Mutating a nanobody against thioredoxin

The target is thioredoxin from Companilactobacillus, a member of a family of small redox proteins. The site is a patch of helices and loops where a tryptophan and a proline lie among charged side chains.

Target sequence: MNNMKTFEDYGVKDWHEVTKEGKHIMFWHADWCPDCKFIEPKLPELEQEYSDFNWISFNRDDNMEIAQELGIMGIPSFIIIENGKEIGRLVNKDRKTKEEVETFINSVVNK

Starting nanobody (VHH) sequence: QVQLQESGGGLVQPGGSLRLSCAASGFTFSNDHMYWVRQAPEKGLEWVSVIDKITGDAYYADSVKGRFTVSRDNAKNTLYLQMNSLKPEDAAQYYCAKALGHQLFGPGAVRGQGTQVTVSS

Modelled complex:
């Protein structure tokens, strides 16, 4: 059961308002996506491990205009935003393990 | 050429059951997640169920959880949907589908001709 805050929980239409300050990780998914279901049970562990990031859940079907703007070409996908600026992305259609997500986040943080 | 052929639809009373089948050909069936989607009159396509190609785990839309069961028989290249406790709101054309890449409802997705499920009191 994923307790990650959704974009809709913020009550705004513009994702820039949510991400303009601080460090954020967007998690892009859909209800029909089995590859998303594969990583979802590991998200609480990742949130705890990277708790200095604000994790935001984006349902692709509910946010198609934003997905198009950001070029979300596959799910599950992760985008890292710092102070309103994208600093990394793991965007593709492939299933991802917890370890692959950790490697991605660490590669962005340690640059 | 990828082909999907649904069957098993029909008319049932509320509370009844139906079992849908989908015969697949033209691709390696076991290598794909397989989906059920449906379309009620004057509505868009709605995702119903998926069965994971790797684990065999099944996932369902909230509206059908506990009532529908998806399964697959890779030896027969056949996908099934057992529908129990049918409601009037389940009436729709049911399609089996395979996604192309990351899209289930996009132009790359493949669906069969569908099979009609009608639920009448």
């Amino acid at each position: 059961m994923n307790n990650m805050k959704t974009f809709e929980d913020y009550g705004v239409k513009d994702w820039h308002e949510v991400t303009k300050e601080g460090k954020h990780i967007m998690f892009w998914h859909a209800d029909w996506c089995p590859d998303c279901k594969f990583i979802e049970p590991k998200l609480p562990e990742l949130e705890q491990e990277y708790s200095d990031f604000n994790w935001i859940s984006f349902n692709r079907d509910d946010n198609m205009e934003i997905a198009q703007e950001l070029g979300i070409m596959g799910i599950p996908s992760f985008i890292i935003i710092e102070n309103g600026k994208e600093i990394g992305r793991l965007v593709n259609k492939d299933r991802k393990t917890k370890e692959e997500v950790e490697t991605f986040i660490n590669s962005v943080v340690n640059k | 050429q990828v082909q999907l052929q649904e069957s098993g639809g029909g008319l049932v009373q509320p509370g009844g059951s139906l079992r849908l089948s989908c015969a697949a050909s033209g691709f390696t069936f076991s290598n794909d997640h397989m989906y059920w989607v449906r379309q009620a009159p004057e509505k868009g396509l709605e995702w119903v169920s998926v069965i994971d190609k790797i684990t065999g785990d099944a996932y369902y839309a909230d509206s059908v959880k506990g009532r529908f069961t998806v399964s697959r028989d890779n030896a027969k290249n056949t996908l099934y949907l057992q529908m129990n406790s049918l409601k009037p709101e389940d009436a729709a054309q049911y399609y089996c589908a395979k996604a192309l890449g990351h899209q289930l409802f996009g132009p790359g997705a493949v669906r069969g001709q569908g099979t009609q499920v009608t639920v009448s009191s």

Every structure and binding outcome here is a computer prediction, not a measurement. Residues are numbered sequentially along each chain, without an antibody numbering scheme. All mutations are in the binder. Each mutant is made from the baseline, the best design so far, and its mutations carry forward only if it improves on that design.

1. What does D to Y at position 52, in CDR2, do? Result: It is expected to hurt badly. Binder D52 rests against target P34 and forms a salt bridge with target R95, whereas the mutant has no reliable bound structure. Tyrosine removes the charge and adds bulk, and either could be responsible.

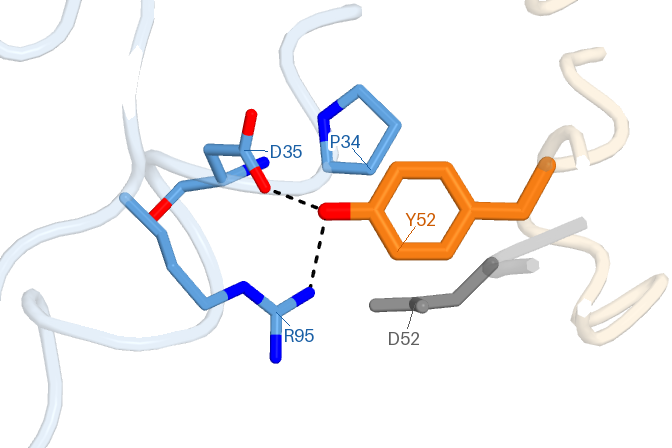
D to Y at position 52 near target P34, D35 and R95, with the old side chain gray, the new one orange and target residues blue. Each close-up shows one of several predicted models, with close polar atoms joined by dashes; a bond that most other predictions lack is treated as absent in the text.

2. How does D to K at position 52 fare? Result: This too should hurt greatly, and the binder cannot be placed with confidence. Lysine puts a positive charge where aspartate pairs with target R95, plausibly turning attraction into repulsion.

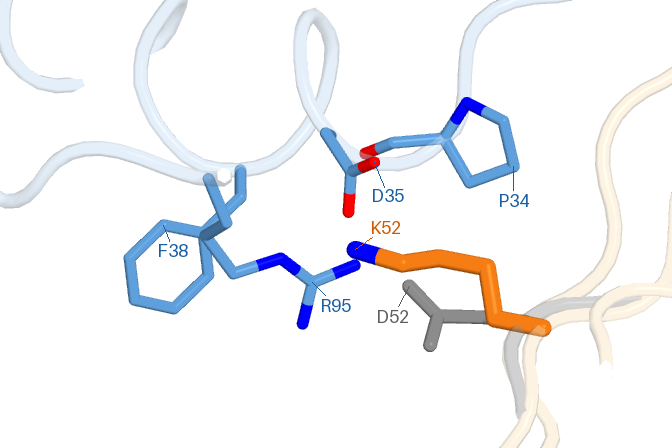
D to K at position 52, laid onto the baseline pose, with target P34, D35, F38 and R95.

3. What follows from Y to K at position 35, in CDR1? Result: Predicted binding is severely hurt. Binder Y35 lies against target W32, and with lysine no dependable complex emerges. A charged amine is probably a poor neighbor for the broad, mostly nonpolar tryptophan ring.

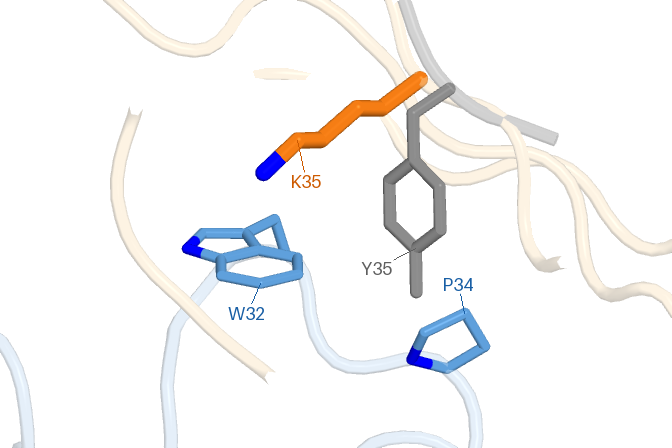
Y to K at position 35, beside target W32 and P34.

4. Does V to Y at position 50, in CDR2, help or hurt? Result: It is expected to hurt a great deal. The compact valine makes a nonpolar contact with target P34. Tyrosine may be too large for that space, though the mutant's placement is too uncertain to show a clash.

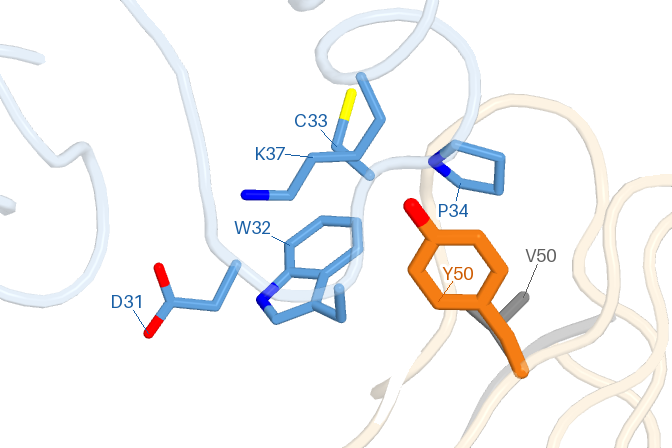
V to Y at position 50, with target D31, W32, C33, P34 and K37.

5. What happens with D to L at position 52 and Y to L at position 59 in CDR2, plus H to Q at position 102 in CDR3? Result: Together they should hurt badly, leaving no credible pose. In the baseline, binder D52 pairs with target R95, binder Y59 leans on target K37, and binder H102 touches target M73 and G74, hydrogen bonding to the M73 backbone. Losing the salt bridge is a reasonable suspect, but the effects cannot be separated.

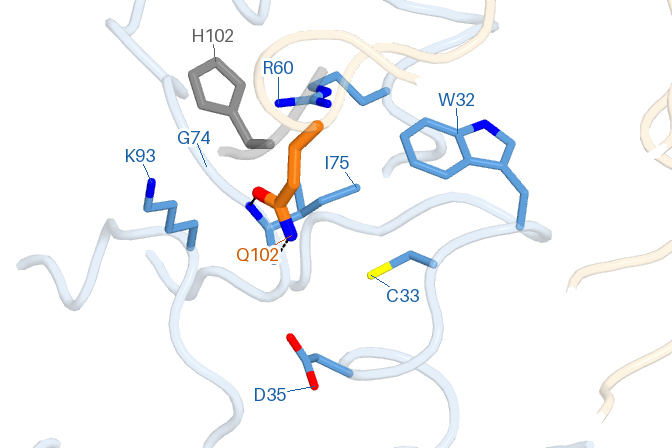
H to Q at position 102, with target residues including R60, G74, I75 and K93.

6. What about Y to I at position 35? Result: Predicted binding is essentially unchanged, so the baseline keeps tyrosine. Isoleucine preserves the contact with target W32, and binder A99 now meets that ring too. Set beside the lysine mutant, this suggests that position 35 needs hydrophobic surface, which need not be aromatic.

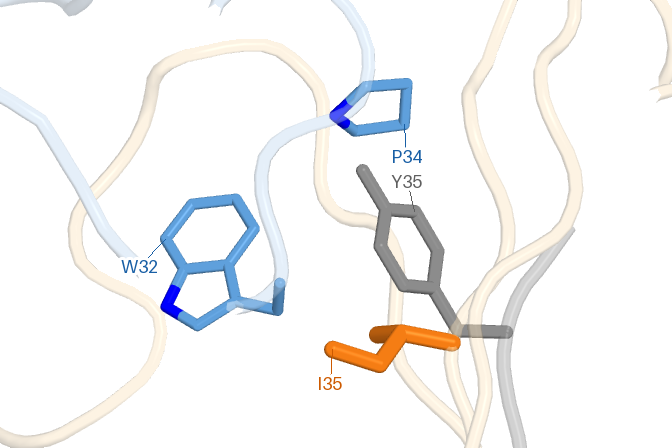
Y to I at position 35, beside target W32 and P34.

7. How do I to V at position 54 and Y to Q at position 59 in CDR2 combine with L to Y at position 104 in CDR3? Result: They are expected to hurt severely. The original side chains touch target R95, K37 and W32, respectively, and the mutant has no trustworthy pose. Trimming the CDR2 contacts or crowding the tryptophan could each contribute.

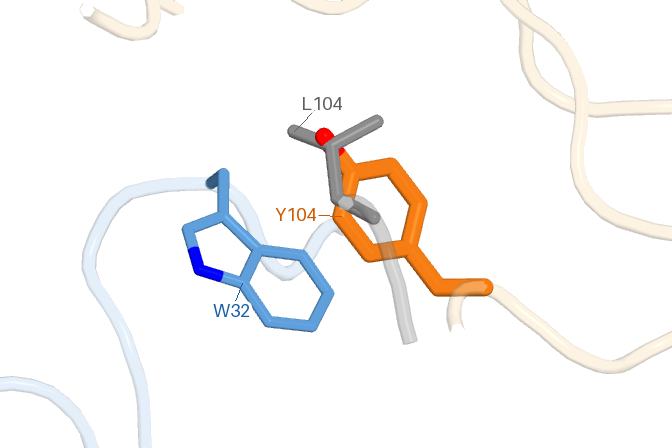
L to Y at position 104, laid onto the baseline pose, with target W32.

8. What does G to D at position 101, in CDR3, do? Result: It is expected to help, and this mutant becomes the baseline. Glycine only grazes target K93, while aspartate forms a salt bridge with it, a likely source of the gain. Neighboring binder H102 also changes partners: its backbone now hydrogen bonds to target R60, and its side chain to the backbones of target I75 and K93.

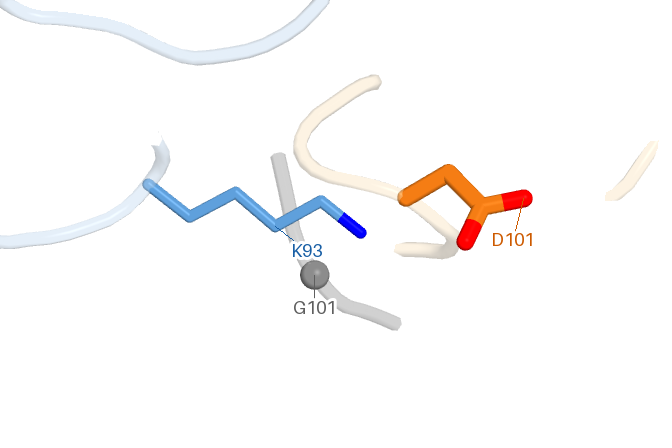
G to D at position 101, with target K93.

9. Does F to L at position 105, in CDR3, help or hurt? Result: It is predicted to hurt. Phenylalanine sits against target D61, which the smaller leucine hardly reaches. Binder D101 loses its salt bridge, and binder H102 trades its bonds to target I75 and K93 for one to the M73 backbone. These shifts in the loop seem to outweigh a hydrogen bond gained between binder H33 and target D35.

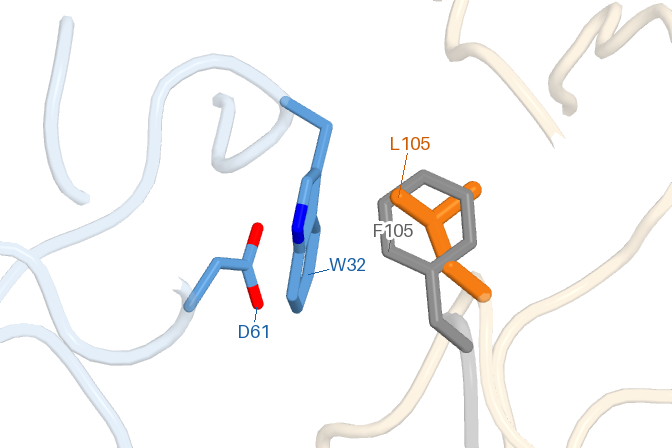
F to L at position 105, with target W32 and D61.

10. What comes of H to M at position 33 in CDR1, D to W at position 52 and D to Q at position 101? Result: The set should hurt greatly, and no convincing complex is found. It replaces a histidine lying against target P34 and removes the charges that pair with target R95 and K93. Those lost salt bridges may explain much of the damage, although no mutation is isolated.

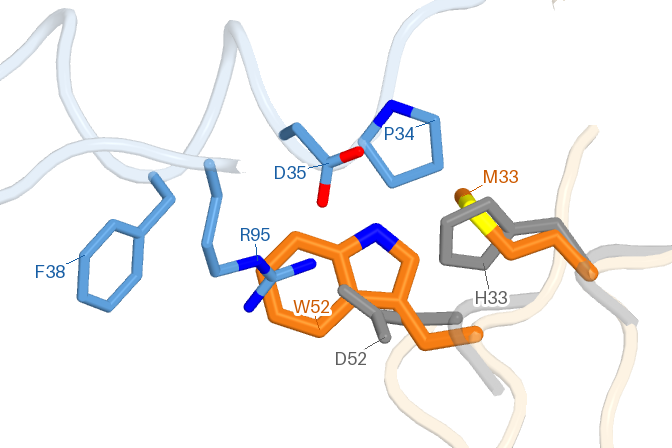
D to W at position 52 and H to M at position 33, laid onto the baseline pose, with target P34, D35, F38 and R95.

11. What is the effect of T to L at position 28 in CDR1, with D to W at position 101 and Q to V at position 103 in CDR3? Result: They are expected to hurt. Binder W101 reaches target W32 and M73 but gives up the salt bridge to K93, and binder H102 loses its hydrogen bonds to target R60, I75 and K93. Valine drops glutamine's faint contacts with target W32 and R60, while position 28 has no stable contact either way. The added nonpolar contact apparently fails to repay the polar losses.

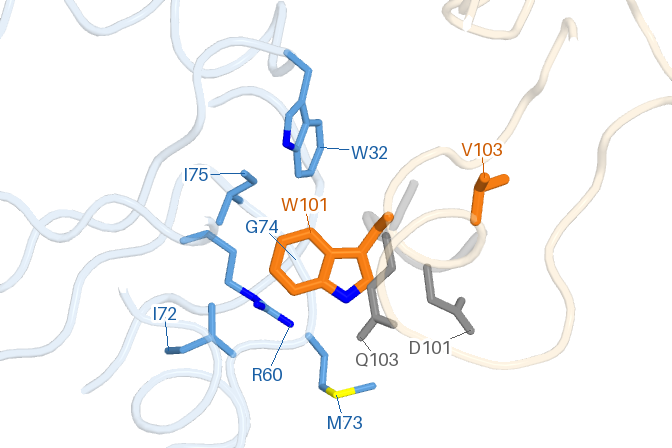
D to W at position 101 and Q to V at position 103, with the old binder laid onto the new pose, near target W32, R60 and M73.

12. How does a mutant with Y to I at position 35, Y to Q at position 59 and H to V at position 102 fare? Result: Predicted binding is badly hurt, and the pose becomes uncertain. Valine cannot make histidine's side-chain hydrogen bonds, and glutamine lacks the ring that covers target P34 and K37. Since isoleucine at 35 is tolerated alone in the starting design, suspicion falls mainly on the other two mutations.

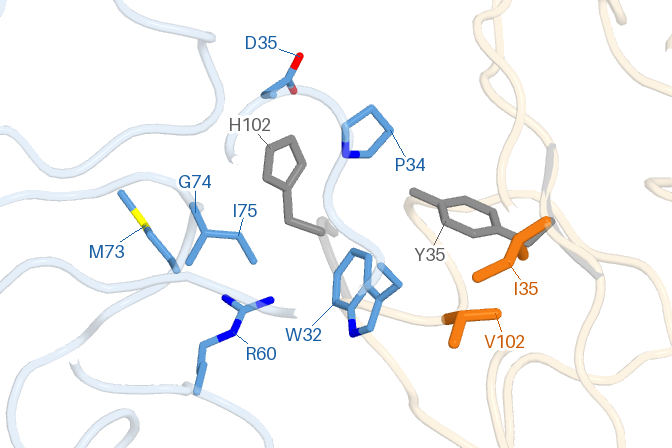
H to V at position 102 and Y to I at position 35, laid onto the baseline pose, near target W32, P34, R60 and I75.

13. What does Y to L at position 59 do alone? Result: It is expected to hurt a great deal. Leucine still touches target P34 and K37, so the local contacts do not explain the loss. Elsewhere, target D35 gains a hydrogen bond from binder H33 but also lies close to binder D52. That meeting of negative charges hints at a less favorable seating of the binder.

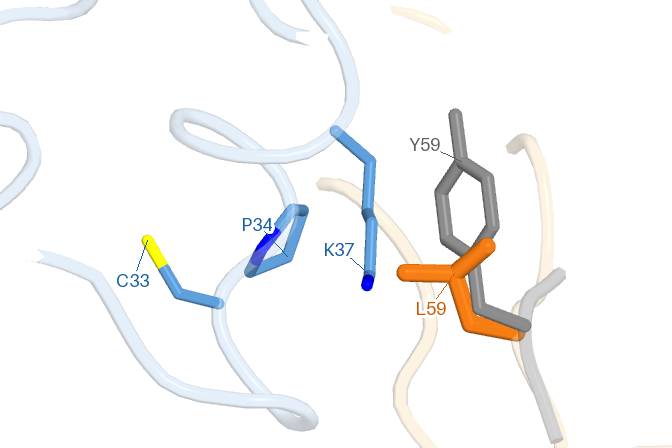
Y to L at position 59, with target C33, P34 and K37.

14. What follows from Y to E at position 59, H to W at position 102 and L to W at position 104? Result: This combination should hurt severely, with no reliable pose remaining. Glutamate could in principle pair with target K37, but it sacrifices the tyrosine ring. The tryptophans may also overfill the spaces beside target G74 and W32.

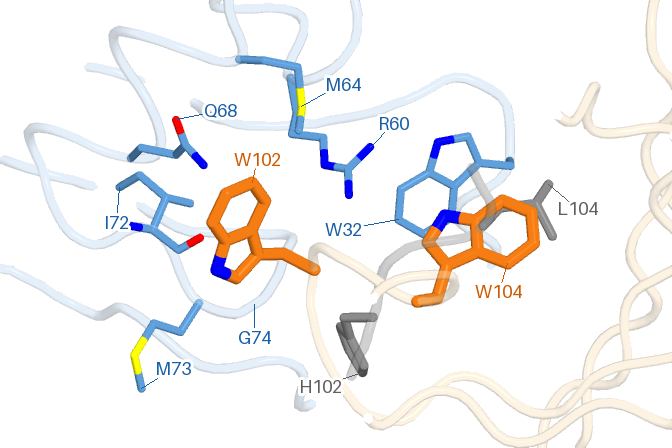
H to W at position 102 and L to W at position 104, with target residues including W32, R60, M73 and G74.

15. What about H to K at position 33, V to Y at position 50 and L to M at position 104? Result: They are predicted to hurt badly. The original residues 33 and 50 meet target P34 and residue 104 meets target W32, but the mutant's contacts cannot be assigned with confidence. Tyrosine at 50 is damaging alone and could suffice here, so little is learned about the others.

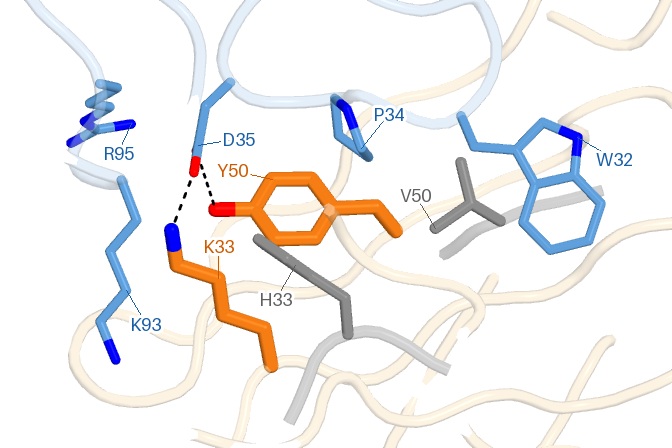
H to K at position 33 and V to Y at position 50, with target W32, P34, D35, K93 and R95.

16. How do L to Q at position 100, H to G at position 102 and F to L at position 105, all in CDR3, combine? Result: They are expected to help, and all three enter the baseline. Binder G102 keeps the backbone hydrogen bond to target R60 and bonds backbone to backbone with target M73. Binder L105 rests on target D61, while Q100, like the leucine it replaces, has no lasting contact. Binder H33 gains a hydrogen bond to target D35 and binder A99 meets target W32, although the salt bridge to target K93 and binder Y59's contact with target P34 disappear. Glycine's flexibility may let the loop settle differently and accommodate a leucine that hurts alone, but the credit belongs to the set.

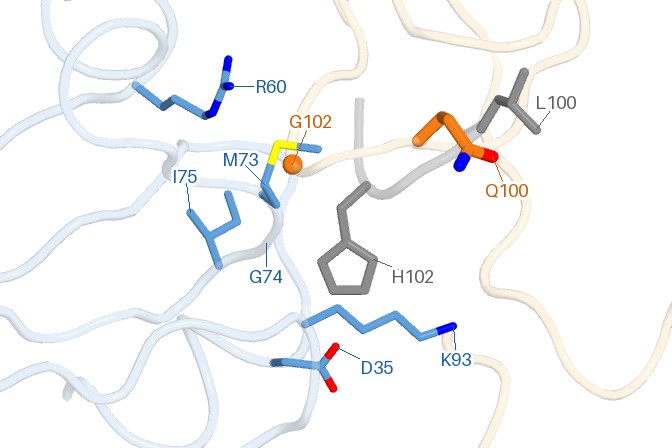
H to G at position 102 and L to Q at position 100, with target D35, R60, M73, G74, I75 and K93.

17. What happens with D to E at position 32 in CDR1, G to N at position 102 and L to F at position 105? Result: They should hurt greatly. Asparagine hydrogen bonds to target D35 and the I75 backbone, replacing glycine's bonds to target R60 and M73. Phenylalanine meets target W32 instead of D61, and binder position 32 has no stable contact before or after. Binder A99 leaves target W32, binder H33 no longer packs against target D35, and binder D101 loses a backbone bond to target R60. The loop appears to rearrange unfavorably.

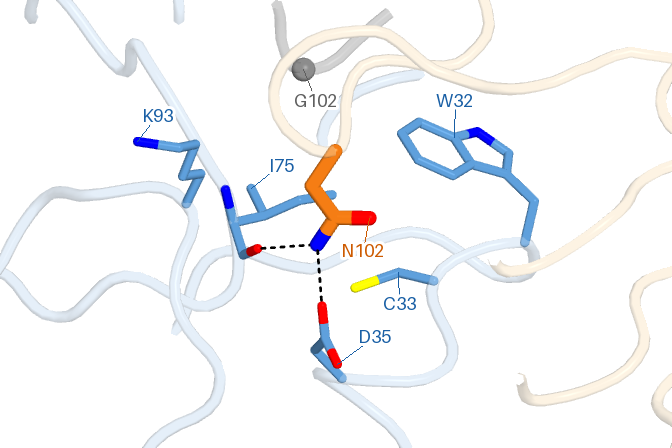
G to N at position 102, with the old binder laid onto the new pose, near target W32, C33, D35, I75 and K93.

18. Does K to Y at position 53, in CDR2, help or hurt? Result: It is expected to help, and it joins the baseline. Neither residue holds a consistent contact with the target, so contacts do not explain the gain. One possibility is that removing a positive charge suits a loop facing target R95.

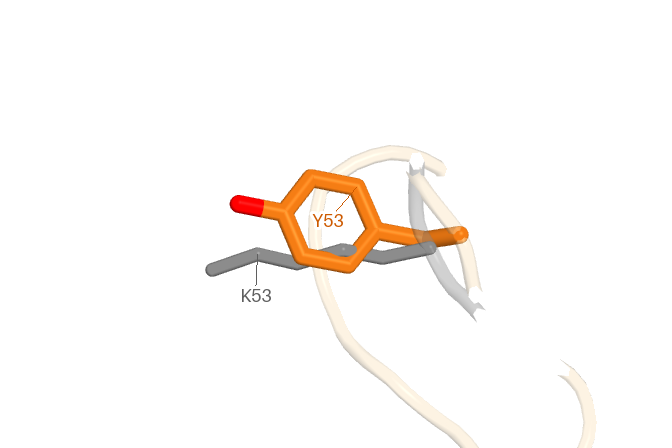
K to Y at position 53, with no target residue close enough to draw.

Mutant 18 is the best design overall, with a confidently modelled interface and far better predicted binding than the start. It carries Y53, Q100, D101, G102 and L105.

Final sequence: QVQLQESGGGLVQPGGSLRLSCAASGFTFSNDHMYWVRQAPEKGLEWVSVIDYITGDAYYADSVKGRFTVSRDNAKNTLYLQMNSLKPEDAAQYYCAKAQDGQLLGPGAVRGQGTQVTVSS

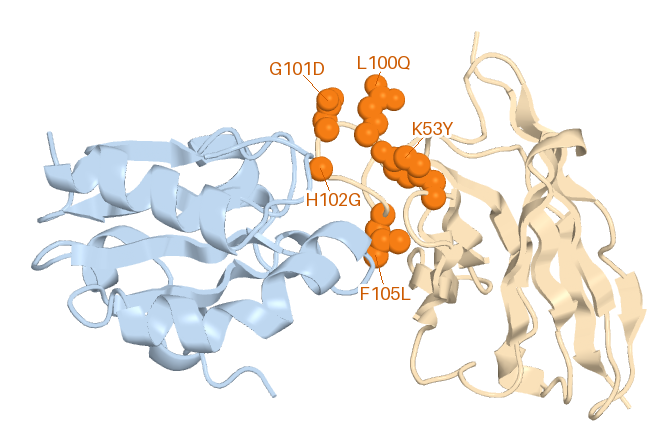
The final complex, with the target pale blue, the binder pale orange and side chains that differ from the start as orange spheres.

The predictions favor a binder that surrounds target W32 and P34 with well-fitted, largely nonpolar surfaces. Binder Y35, A99, L104 and framework W47 gather around the tryptophan, and isoleucine also serves at 35. The proline is met by a compact V50 and by H33, which also hydrogen bonds to target D35. Nearby, the favored choices are aspartate at 52 to pair with target R95, hydrophobic I54 against that same arginine, and tyrosine at 59 against target K37.

In CDR3, the predictions favor a backbone that can hydrogen bond to target R60 and M73, best achieved with G102 alongside Q100 and L105. Binder Q103 then rests on target R60, and binder L105 on target D61. Aspartate is favored at 101, though its partner depends on the loop: target K93 when first introduced, target M73 in the final design. The predictions argue against lysine at 35, tyrosine at 50, loss of the negative charge at 52 and leucine at 59. They also caution against judging a CDR3 residue apart from its neighbors, since leucine at 105 is expected to hurt alone yet belongs to the best combination.